Mutating a minibinder against SecB

The target is preprotein translocase subunit SecB from Lactobacillus.

Target sequence: MAALEFKNYIVNDVSYIKNKYFDNSEKRINLRPVFNADFKIDKNNIQVKLNVLVGSLEDKKVPFKVECEIIGEFIYDEDQNDTEISKETIIKNNTVAILYPYVRQLIASITQQSNEYPTYILPTINVARVLEKQNKK

Starting minibinder: GSIVFNLTKDGFHFPFKGNSRLMNRQIIVDIVQQYYLIAKDDGKLSDSEIKEKLRKALLKYYSKEEVDEIMRRAFQ

Here is the predicted structure of the unmutated complex.
Amino acid sequence: MAALEFKNYIVNDVSYIKNKYFDNSEKRINLRPVFNADFKIDKNNIQVKLNVLVGSLEDKKVPFKVECEIIGEFIYDEDQNDTEISKETIIKNNTVAILYPYVRQLIASITQQSNEYPTYILPTINVARVLEKQNKK
Amino acid sequence: GSIVFNLTKDGFHFPFKGNSRLMNRQIIVDIVQQYYLIAKDDGKLSDSEIKEKLRKALLKYYSKEEVDEIMRRAFQ
């Protein structure tokens, strides 16, 4: 029962830049991720670009800016969807659910290798819902 | 939404064309957590119903022992 097949992902961008304006006397560092997704659907071939940004180069309260953007490729199989859930809903929710763990690993790896600040681990949250709310204006 | 999660009909070893290195155990655990959160926020199923559906989906591709480990890591 697999309406959605995950084919592959590629890394479009992974970057870490130290914020030279960071105030080293800061006692509390609050890092909140910013998510963006773009969906390209060609019949049953789906490409999803997931972008996650953590930090800033302009906010003296944060020590770095890290960004990760990956592109996932999926195939949707209508004959395998035995649910009442639409193709569009499955694509927008489940592709992001599959890709988010890979972005989490990439960001954790690159921040760990900075050798200066603690490793940043993306939170366990419903990222599909966060993205959905951002697109409802 | 309902759980629309499957590693493909090729199962754990080939849940994804290319190679199985992209679908390691921690990734599977994390995907299960994401699917759980989606189903929970949908509000139609109880916690136990969501976990039972996830377990059934995983058993199509993994042994009982593997599914028990995945579920333990995702939710404990």

Every structure and every statement about binding here comes from computation, with nothing measured experimentally.

Trial 1. The binder mutations K17W+Q34F+Y35T bring a large predicted loss against the starting design. On the binder's helix, Gln34 hydrogen-bonds to the backbone of target Ile125; Phe34 covers more surface but cannot make that bond. Tyr35 bonds to target Asn94, whereas Thr35 only grazes target Ala97. In a loop, Trp17 loses the faint contacts of Lys17, and the binder shifts. Lost hydrogen bonds may contribute, but no mutation is isolated.

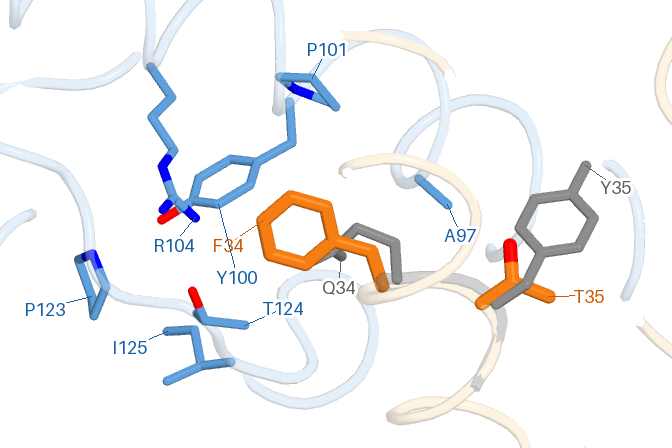
Q34F and Y35T near target Ala97, Tyr100 and Ile125, with old side chains gray, new ones orange and target residues blue. Only one of the repeated predictions is pictured each time, with dashes for its possible hydrogen bonds; the text goes by what most predictions agree on, which may be fewer bonds.

Trial 2. With V4K+H13L+Y35T, predicted binding is stronger. The binder repositions, and on its first strand Lys4 lies against target Ala2 and Glu5, where Val4 only brushed another patch. On the second strand, Leu13 reaches target Leu4 and Asn94, while His13 had no lasting partner. Binder Ser2 also bonds to target Glu5. Thr35 gives up the tyrosine's contacts, so the charge pairing and hydrophobic contact offered by the strands are plausible explanations. This becomes the best design so far.

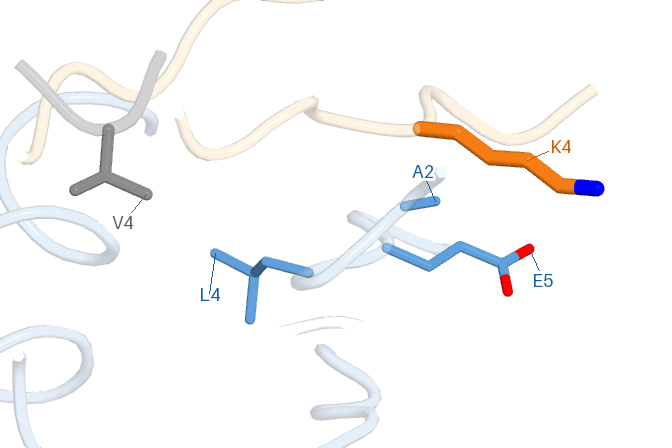
V4K beside target Ala2, Leu4 and Glu5, with the old binder overlaid on the new pose.

Trial 3. I3Y+L13Q+R21N is predicted to bind much more weakly than the best design so far. Binder Ile3 pairs its backbone with target Phe6, but in the altered pose Tyr3 meets target Ile85 instead. Polar Gln13 trades target Leu4 and Asn94 for Ala2, and loop position 21 holds no contact before or after. Disrupted strand pairing and lost hydrophobic contact could both matter.

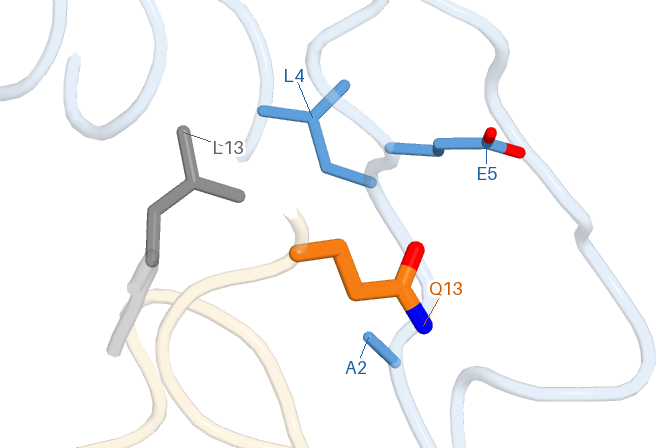
L13Q near target Ala2, Leu4 and Glu5, with the old binder superimposed on the new pose.

Trial 4. F16P+Q33R leaves predicted binding about the same, and neither mutation is kept. In the binder's loop, Pro16 drops the contact Phe16 makes with target Ala2. On the helix, Arg33 still rests against target Thr124 but loses the glutamine's hydrogen bond to target Arg104, a poor partner for another positive charge. These contacts seem dispensable here, or small gains elsewhere offset them.

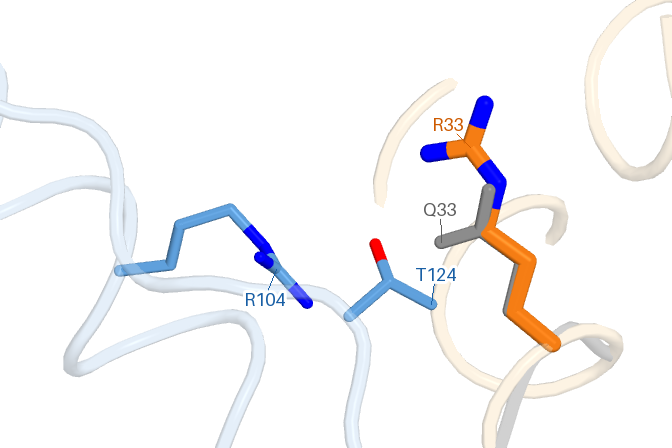
Q33R alongside target Arg104 and Thr124.

Trial 5. F5G+L22I+I27A produces a large predicted loss. Binder Phe5 pairs its backbone with target Ala3 and Leu4 and sets its ring against target Leu4, Phe6 and Ile98; flexible Gly5 keeps none of this. In the loop, Ile22 retains the backbone bond to target Tyr102 but no longer nestles against it. On the helix, Ala27 keeps target Tyr102 and loses Pro101 and Gln105. The binder moves, probably because so much hydrophobic support disappears together.

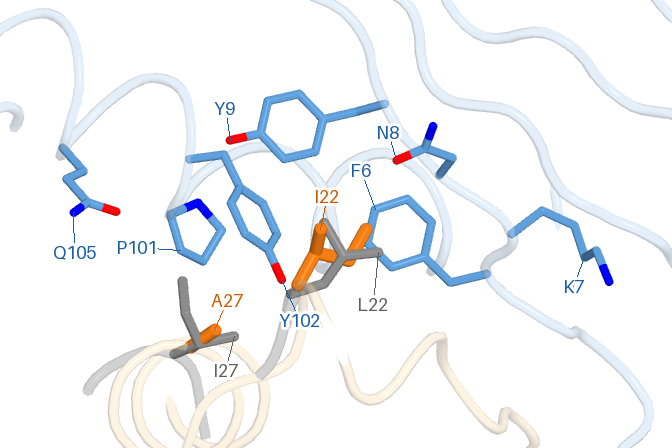
L22I and I27A among target Phe6, Tyr9, Pro101, Tyr102 and Gln105.

Trial 6. Predicted binding is weaker with L7R+F16L. Leu7, on the binder's first strand, leans against target Asn81 and Thr83, while Arg7 finds no stable partner. Leu16 lets go of target Ala2, the pose changes, and binder Ser2 loses target Glu5 and Lys7. Since losing the Ala2 contact is tolerated in trial 4, the long, charged arginine is the likelier cause.

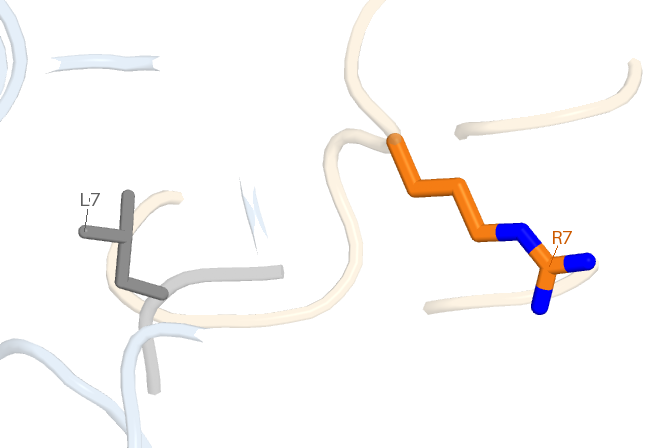
L7R with the old binder overlaid on the new pose, and no target residue near enough to draw.

Trial 7. F16I gives a predicted gain. Phe16 rests against target Ala2, whereas the smaller Ile16 only skims target Met1 and Ala2. The contacts do not explain the improvement. Ile16 joins the best design so far.

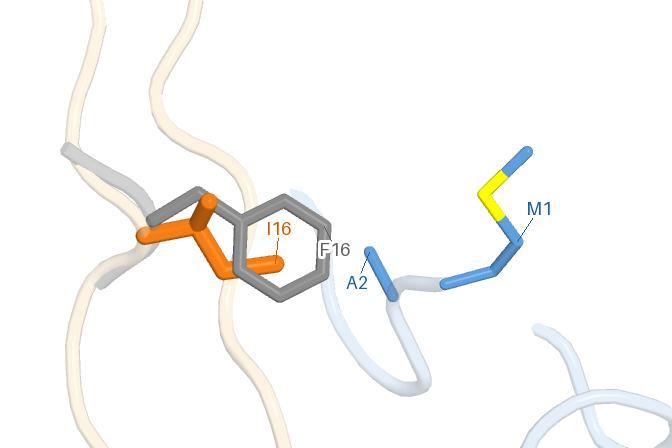
F16I next to target Met1 and Ala2.

Trial 8. I38L makes no clear difference to predicted binding and is not kept. On the binder's helix, Ile38 touches target Asn93, and Leu38 adds Asn94. Meanwhile, binder Lys9 and Asp41 lose hydrogen bonds to target Asp82 and Asn126, respectively. The wider contact may simply balance those losses.

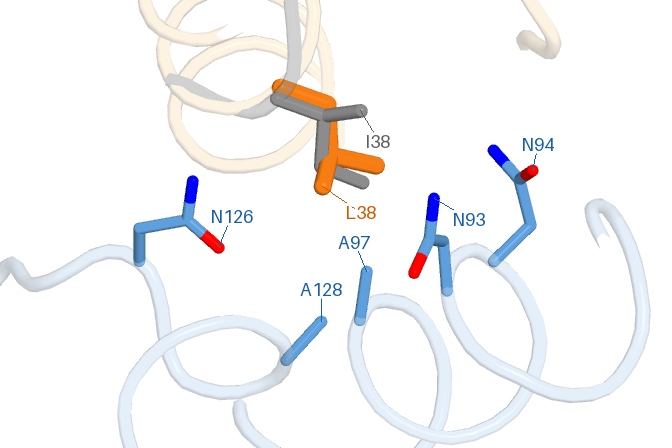
I38L near target Asn93, Asn94 and Asn126.

Trial 9. For I3Y+V29I+Q33T, predicted binding is far weaker. Tyr3 preserves the backbone pairing with target Phe6 but loses the side-chain fit of Ile3. On the helix, position 29 stays out of contact, and the shorter Thr33 scarcely reaches target Thr124, which Gln33 lies against. Both designs containing Tyr3 fare badly, suggesting that its ring fits poorly, although it is never tested alone.

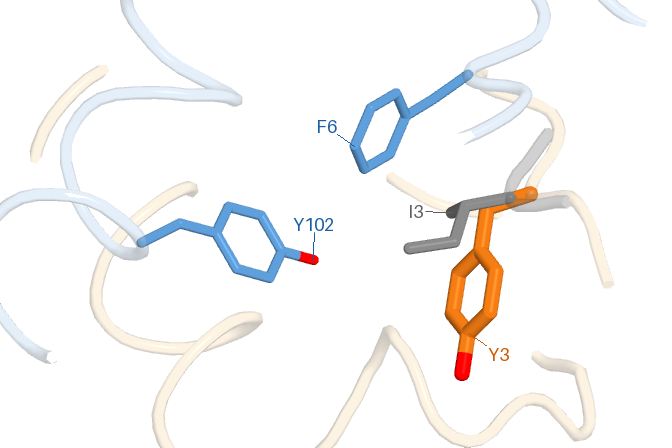
I3Y with target Phe6 and Tyr102.

Trial 10. The single mutation I38V is predicted to bind more weakly. Valine is one carbon smaller than isoleucine, and it loses target Asn93, leaving only a glancing contact with target Asn126. Because leucine is tolerated here, the position appears to need enough length to reach the target's helix.

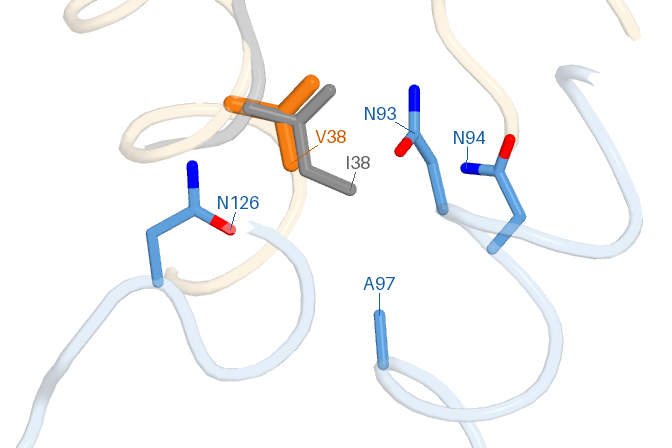
I38V near target Asn93, Ala97 and Asn126.

Trial 11. A predicted loss follows L22K+D41G. Binder Leu22 sits among target Phe6, Tyr9 and Tyr102. Lys22 keeps both tyrosines and the backbone bond to Tyr102 but loses Phe6, and its charge is probably less suited to this aromatic patch. On the helix, Gly41 gives up the aspartate's hydrogen bond to target Asn126 and most of its contact with target Arg129. Either mutation could be responsible.

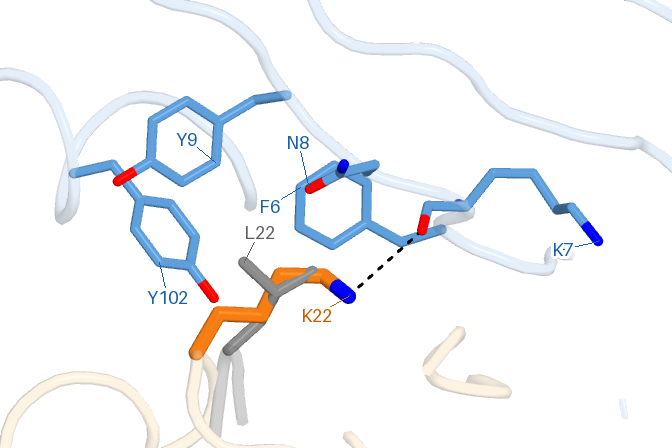
L22K beside target Phe6, Tyr9 and Tyr102.

Trial 12. S2N+I31V weakens predicted binding. Near the binder's N-terminus, Asn2 reproduces the serine's hydrogen bond to target Glu5 and its contact with Lys7. On the helix, Val31 is as marginal against target Ile98 and Pro101 as Ile31 is. Binder Lys9 loses its bond to target Asp82, but the contacts at the mutated positions offer no clear explanation.

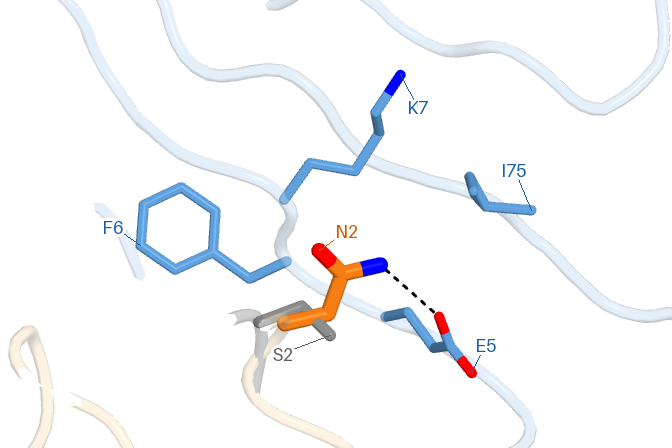
S2N near target Glu5, Phe6 and Lys7.

Trial 13. With I16L, predicted binding is essentially unchanged, so Ile16 stays. Leu16 loses the faint contacts with target Met1 and Ala2, suggesting that this loop position supplies little direct grip. Leucine's tolerance here also strengthens the suspicion that Arg7 causes the loss in trial 6.

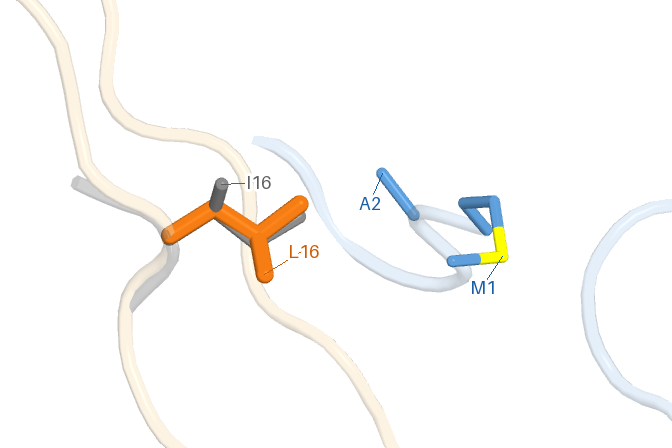
I16L beside target Met1 and Ala2.

Trial 14. L7F+I38L is predicted to bind more tightly. Phe7 keeps the leucine's contacts with target Asn81, Thr83 and Ile90 and extends to Ala3 and Ile85. Leu38 again adds target Asn94 to Asn93. Elsewhere, binder Asn6 bonds to the backbone of target Ala3, and binder Gln33 to target Arg104 and Thr124. I38L alone is neutral in trial 8, so the gain points to Phe7, whose ring probably fills this partly hydrophobic site better. Both mutations enter the best design so far.

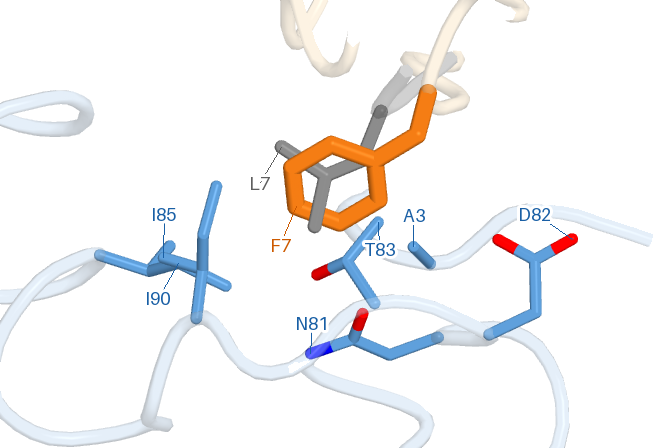
L7F among target Ala3, Asn81, Thr83, Ile85 and Ile90.

Trial 15. L38Y causes a large predicted loss. Tyr38 forms a hydrogen bond to target Asn93 but loses the leucine's contact with Asn94. Binder Gln33 also loses its bonds to target Arg104 and Thr124, and binder Leu22 its close fit against target Tyr102. The ring may be too bulky for the helix to seat properly, a cost that a new hydrogen bond need not repay.

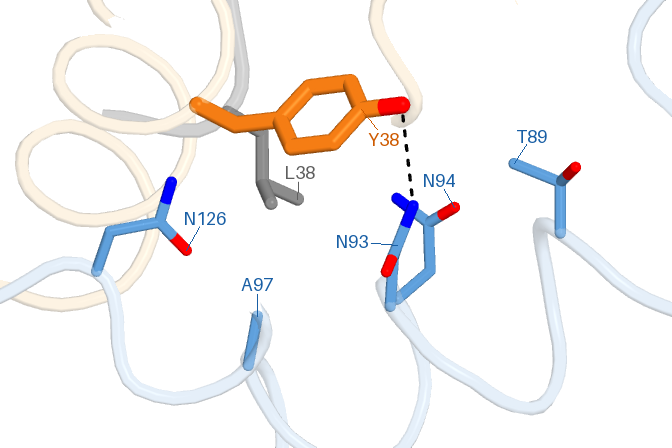
L38Y near target Asn93, Asn94 and Ala97.

Trial 16. Predicted binding falls with K4W+F7L+L38S. Trp4 touches target Ala2 and Glu5 as Lys4 does, but without a complementary charge. Leu7 retains only target Ile85 and Ile90, and little Ser38 leaves target Asn93 and Asn94, just brushing Asn126. The smaller side chains at 7 and 38 fit the pattern of earlier trials, though the three effects cannot be separated.

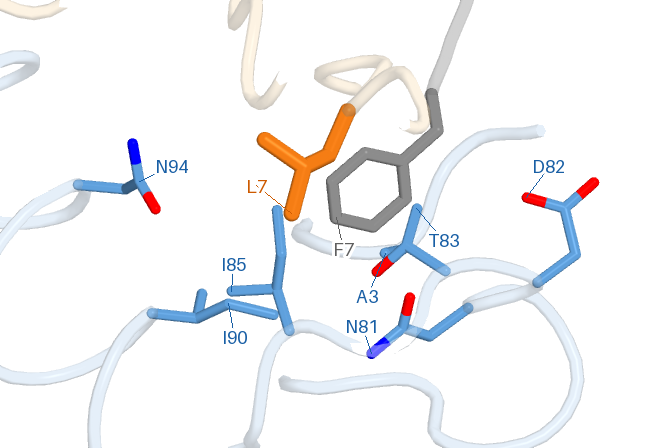
F7L near target Ala3, Asn81, Thr83, Ile85 and Ile90.

The best design overall comes from trial 14 and carries V4K+L7F+H13L+F16I+Y35T+I38L. It is predicted to bind far more tightly than the starting design, with a confidently modelled interface.

Final sequence: GSIKFNFTKDGFLFPIKGNSRLMNRQIIVDIVQQTYLLAKDDGKLSDSEIKEKLRKALLKYYSKEEVDEIMRRAFQ

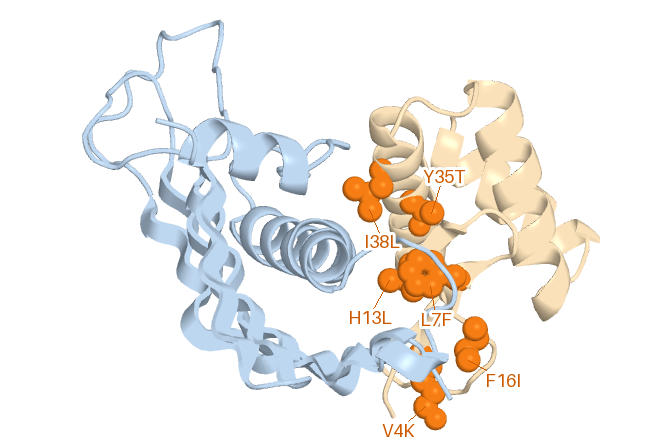
The whole final complex, with the target pale blue, the binder pale orange and side chains that differ from the start as orange spheres.

The predictions favor a binder that pairs a strand with the target's N-terminal strand and lays a helix across its helical face. On the binder's strands, Ile3 and Phe5 provide backbone pairing and hydrophobic contact around target Leu4 and Phe6. Position 7 does best with an aromatic ring reaching target Ile85 and Ile90. Lys4 beside target Glu5 and Leu13 against target Leu4 also belong to the favored arrangement, though their individual contributions are unresolved.

Further along the binder, the models favor hydrophobic Leu22 and Ile27 around target Tyr102, and a medium-sized aliphatic residue, leucine or isoleucine, at 38 against target Asn93. Polar residues complete the modelled interface: binder Gln34 bonds to the backbone of target Ile125, while binder Asp30 and Asp41 form salt bridges with target Arg104 and Arg129.

The clearest thing to avoid is a poor size match at 38, where valine and especially tyrosine each weaken predicted binding. Tyrosine at 3, glycine at 5 or 41, positive charge at 7 or 22, and phenylalanine at 34 also look unfavorable, although each is tested only alongside other mutations.